The target was a bacterial pyridoxamine 5'-phosphate oxidase N-terminal domain-containing protein.

Target sequence: MITQEMKEIINSQLAMVATVDAKGQPNIGPKRSMRLWDDKTFIYNENTDGQTRINIEDNGKIEIAFVDRERLLGYRFVGTAEIQTEGTYYEAAKKWAEGRMGVPKAVGIIHVERIFNLQSGANAGKEIT

Starting minibinder sequence: SPSEEAKEKVWYLGEYGDDLREVLQNALKEGATKAQIEDKQQLLKKFRKTLKKLKKEGAFASEEEVKEAEEMAKELEKLLEEVKKQNQ

All structures and effects on binding described here were computed, not measured.

The first variant carried L54F, in helix 2 of the binder, where L54 had no stable contact with the target. The predicted grip on the target tightened. F54 lay against target R100, although that contact alone may not account for the gain. L54F became part of the parent sequence.

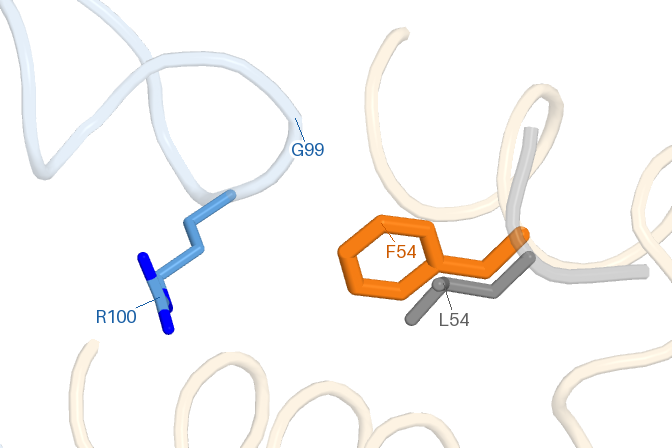
L54F near target G99 and R100, with the old side chain in gray, the new one in orange and target residues in blue. Throughout, dashed lines are the polar contacts of just the one model drawn; some don't hold up in repeat predictions, and the text doesn't count them.

W11A removed a large aromatic side chain from helix 1, where it had rested on target R32. After this mutation, the binder showed a gain in predicted affinity over the parent sequence. A11 still touched R32, so the contacts did not explain the gain, though the tryptophan may have been bulkier than the site needed. The parent sequence now carried L54F+W11A.

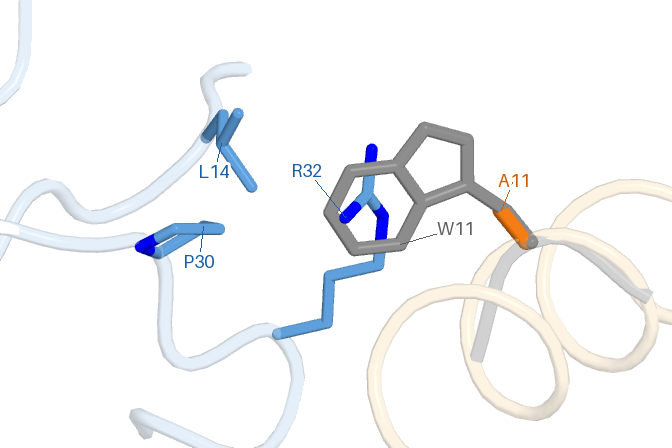
W11A with target L14, P30 and R32.

L43K put a positive charge in helix 2, in place of a leucine that sat against target T48 and K105. It amounted to a predicted setback and was dropped. K43 kept both contacts and added a hydrogen bond to the T48 backbone and a salt bridge to target D49, while binder K46 lost touch with target G102. The cost of partly burying a charge near the positive K105 may have outweighed the new bonds.

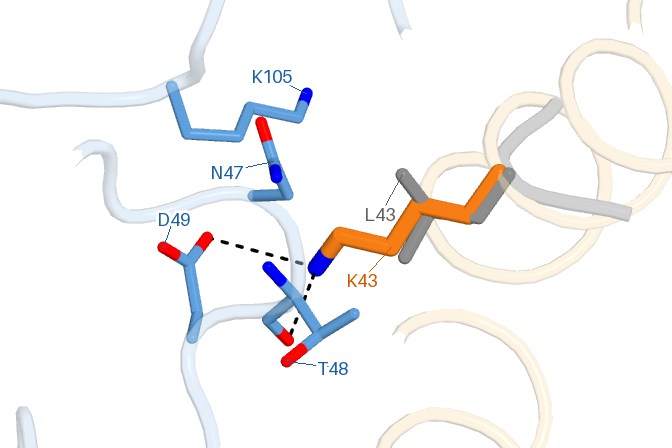
L43K with target N47, T48, D49 and K105.

E22Y replaced a helix 1 glutamate that only grazed target N27 and Q51. The prediction marked it as probably a neutral change, and E22 stayed. The tyrosine brushed the same residues just as lightly, which suggested a position too peripheral for either side chain to contribute much.

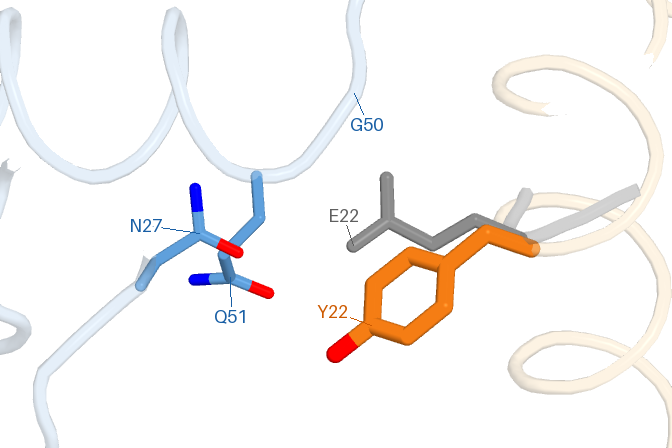
E22Y with target N27, G50 and Q51.

Y12E changed a helix 1 tyrosine that nestled against target S33, W96, R100 and M101 and hydrogen-bonded to target N47. Computed binding was flat relative to the parent sequence, which kept Y12. E12 retained only the W96 and M101 contacts. The contacts did not show why this cost so little, though an acid may have drawn some compensation from the target's nearby arginines.

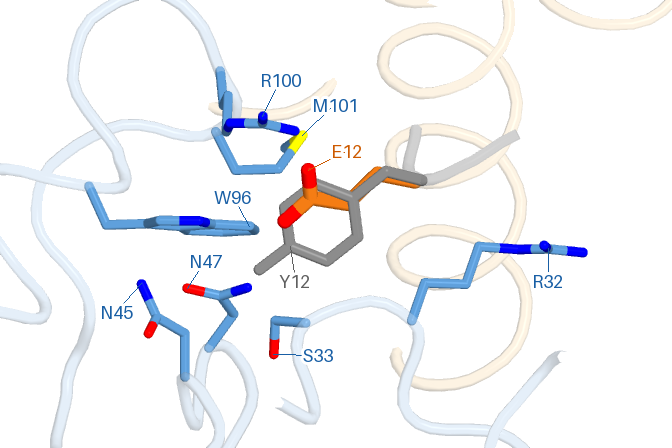
Y12E with target R32, S33, N45, N47, W96, R100 and M101.

E15D shortened an acidic side chain in helix 1. E15 had lain along target P30, K31 and R32, with a hydrogen bond to the R32 backbone and a salt bridge to its side chain. The modelled grip neither tightened nor loosened, and the mutation was not kept. D15 lost the hydrogen bond and the P30 and K31 contacts but still touched R32 and paired with its charge, which may have been the part that mattered.

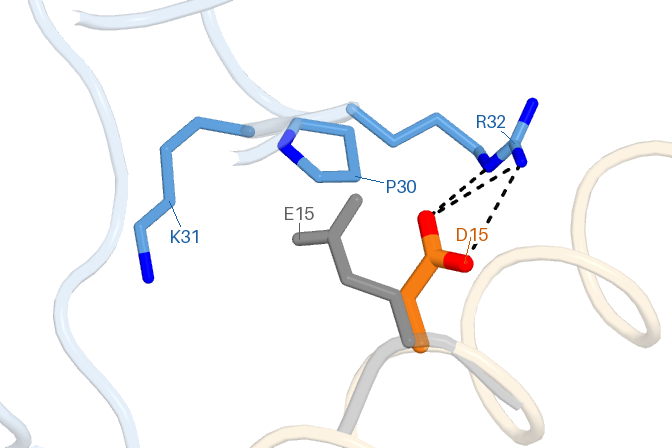
E15D with target P30, K31 and R32.

F54Q exchanged the helix 2 ring resting on target R100 for a polar amide. After the exchange, predicted affinity was on a par with that of the parent sequence, and F54 stayed. Q54 made no lasting target contact; elsewhere, binder V23 met target T48 and binder K46 left target G102. The R100 contact thus seemed dispensable, and the earlier gain may have owed something to removing the leucine.

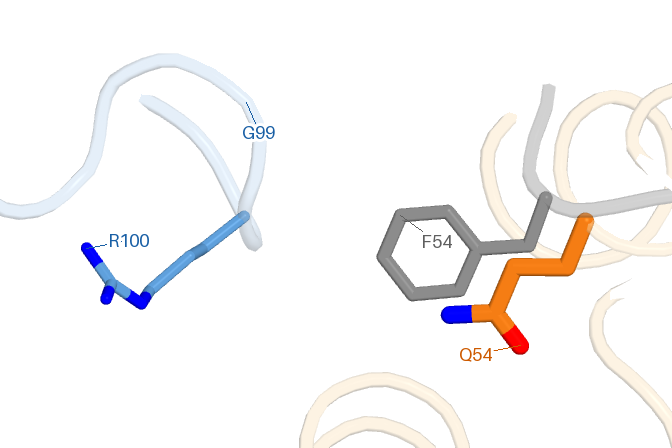
F54Q with target G99 and R100.

D19L placed a hydrophobic residue in helix 1, where the aspartate had formed a salt bridge with target K31 and leaned on target T48. The result was a large predicted setback, and the variant was discarded. It could not be placed on the target with confidence, so its contacts were unknown. Leucine probably left K31 without a charge partner and suited this polar loop surface poorly.

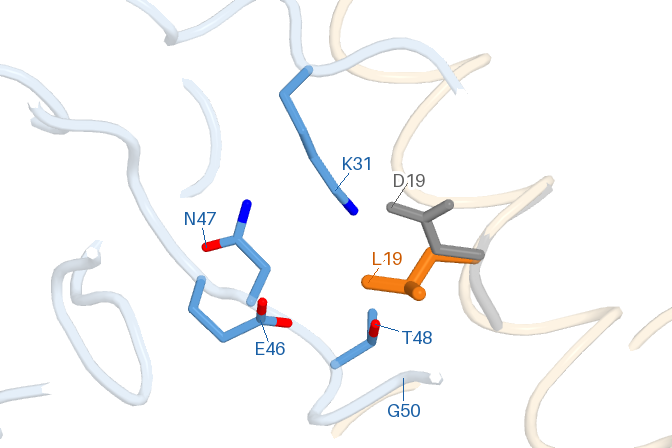
D19L, with the variant laid onto the parent's pose, beside target K31, E46, N47, T48 and G50.

K9L replaced a helix 1 lysine that donated a hydrogen bond to the backbone of target G99. It registered as probably neutral for predicted binding and was not carried forward. L9 could not make that bond and settled against target R100 instead, apparently trading one modest interaction for another.

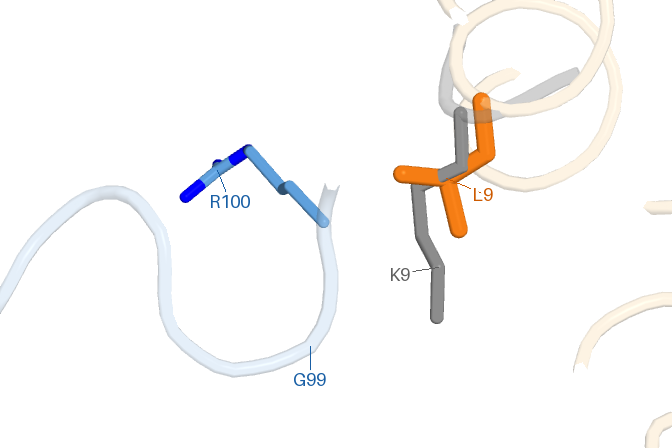
K9L with target G99 and R100.

D39Y altered a helix 2 aspartate that formed a salt bridge with target K105 while sitting close to the like charge of target D49. Computed binding fell far below that of the parent sequence, so D39 stayed. Y39 found no stable target contact. Binder D19 also lost target T48, binder L43 lost target K105, and binder K46 lost its hydrogen bond to the target M101 backbone. The salt bridge may have helped to seat both helices.

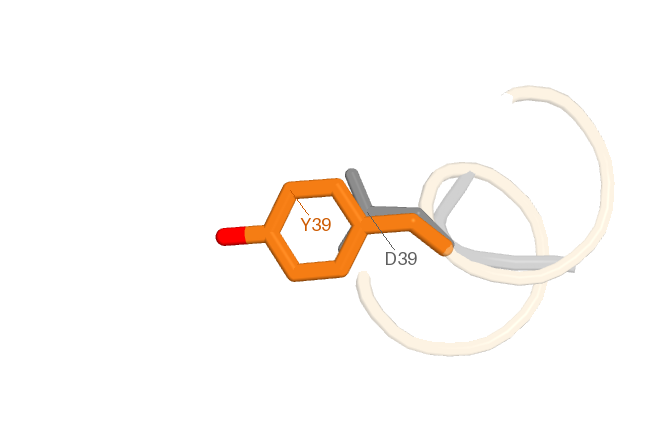
D39Y, with the old binder laid onto the new pose and no target residue close enough to be drawn.

Y16L put a smaller, aliphatic side chain in helix 1, where the tyrosine had spanned target N47, T48 and M101. The predicted grip loosened, and Y16 was retained. L16 reached only M101, and a new salt bridge between binder K40 and target D49 evidently did not make up the difference. The longer aromatic side chain probably served to bridge two target loops.

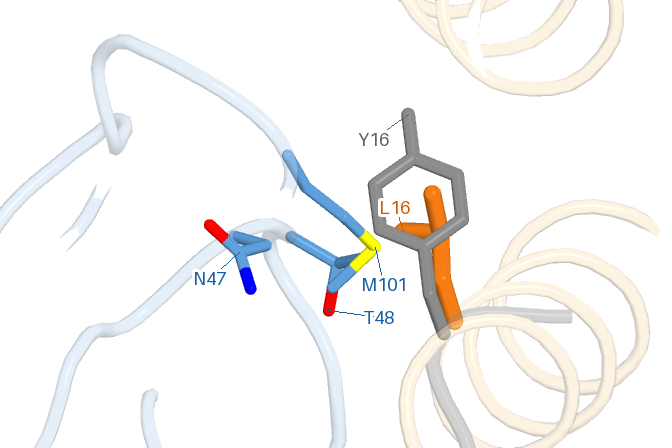
Y16L with target N47, T48 and M101.

F54W enlarged the helix 2 ring that lay against target R100. With tryptophan there, the binder roughly matched the parent sequence in predicted affinity, and the mutation was not adopted. W54 touched target M101 as well as R100. The site appeared to have room for a larger ring but little use for the extra contact.

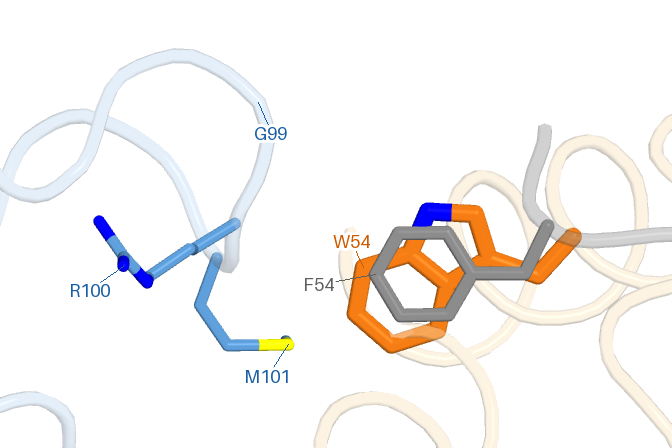
F54W with target G99, R100 and M101.

D39M substituted a flexible, uncharged side chain for the helix 2 aspartate that paired with target K105 near target D49. This was a severe setback for predicted binding and was not kept. No reliable bound arrangement emerged from which to read contacts. Since methionine and tyrosine both fared badly, loss of the small acidic group was a likelier cause than the shape of either replacement.

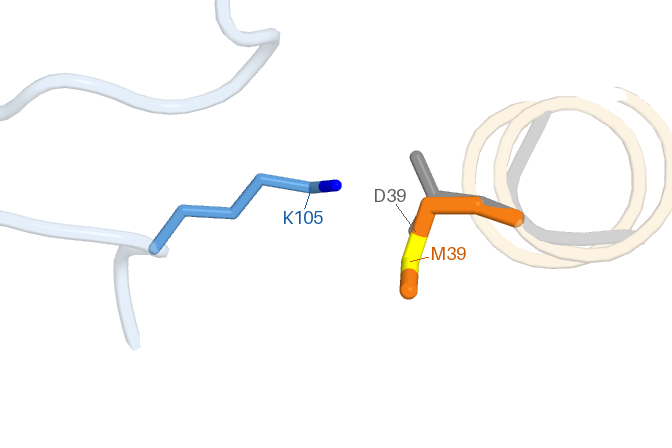
D39M, with the variant laid onto the parent's pose, beside target K105.

Y12M removed the helix 1 ring that contacted target S33, W96, R100 and M101, along with its hydrogen bond to target N47. The change was predicted to be about neutral, and the parent sequence stood. M12 touched target R32, W96 and R100, and binder E8 gained a salt bridge to R32. Together with Y12E, this suggested that neither the ring nor its hydrogen bond was essential.

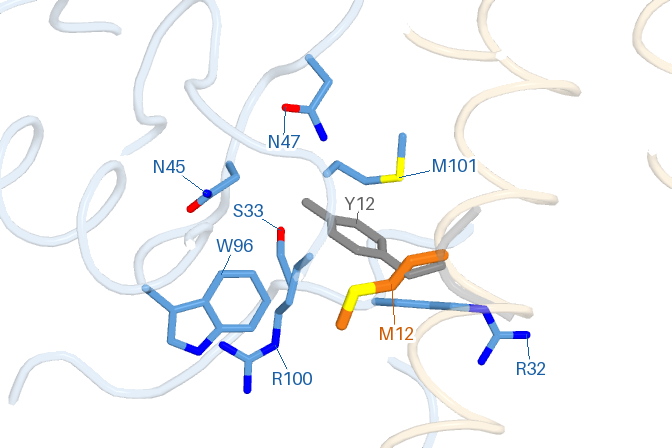
Y12M with target R32, S33, N45, N47, W96, R100 and M101.

L20R introduced a long, charged side chain in helix 1, where the leucine only skimmed target T48. Computed binding dropped sharply relative to the parent sequence, which kept L20. The variant's position on the target was too uncertain to assign contacts, and so light an original contact did not explain the loss. Arginine may have crowded the interface or disturbed the packing of the binder's own helices.

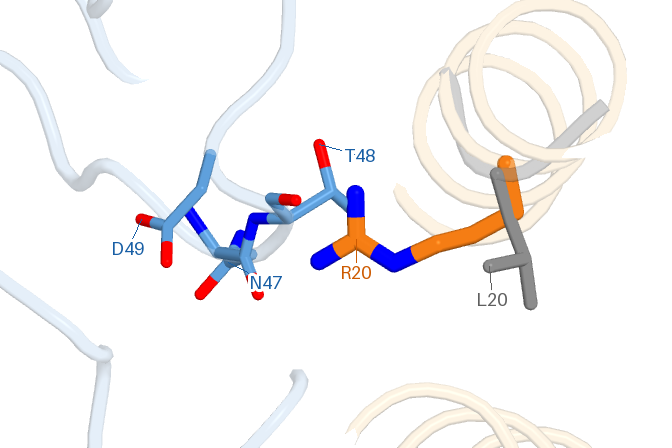
L20R, with the variant laid onto the parent's pose, beside target N47, T48 and D49.

E5Q neutralized a glutamate near the start of helix 1 that had no persistent contact with the target. The modelled grip was essentially unchanged, and E5 stayed. Q5 did not engage the target either, as would be expected of a position outside the interface.

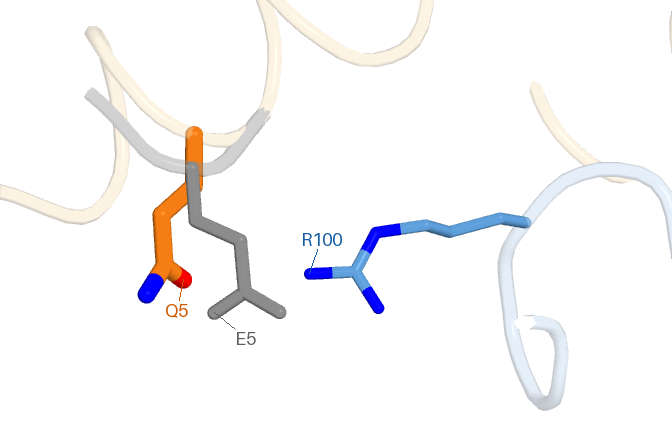
E5Q with target R100.

The best design overall was L54F+W11A. It was predicted to bind far better than the starting design, and its interface was modelled with confidence.

Final sequence: SPSEEAKEKVAYLGEYGDDLREVLQNALKEGATKAQIEDKQQLLKKFRKTLKKFKKEGAFASEEEVKEAEEMAKELEKLLEEVKKQNQ

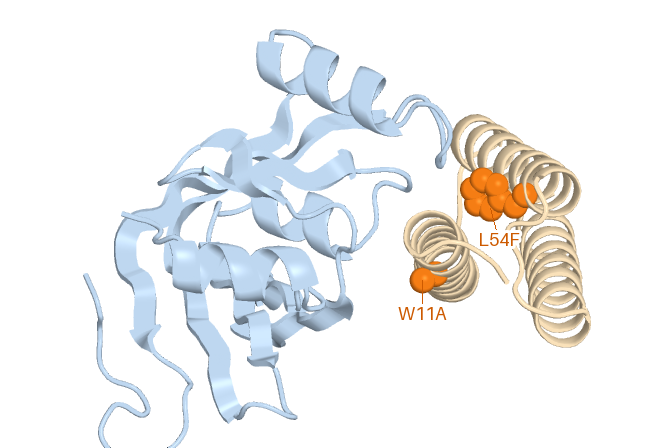
The final complex, with the target in pale blue, the binder in pale orange and the side chains changed by L54F+W11A as orange spheres.

The predictions favored a binder that met the target's lysines with acidic side chains: binder D19 opposite target K31, and binder D39 opposite target K105 despite the nearby target D49. They also favored tyrosine over leucine at binder position 16, reaching across target N47, T48 and M101, and leucine at binder positions 20 and 43, beside target T48. Alanine did better than tryptophan at binder position 11, next to target R32. At binder position 54, near target R100, phenylalanine did better than leucine, although glutamine and tryptophan served about as well as phenylalanine.

Other binder positions were more forgiving. Position 15 accepted either acid opposite target R32, position 12 accepted glutamate or methionine despite the tyrosine's many contacts, and positions 5, 9 and 22 each tolerated the one substitution tried. Binder L13, K46 and T50 all lay against target M101 but were never varied, so their requirements remained unknown. The changes that the predictions disfavored were hydrophobic or aromatic replacements for binder D19 and D39, positive charges at positions 20 and 43, and a shorter aliphatic side chain at position 16.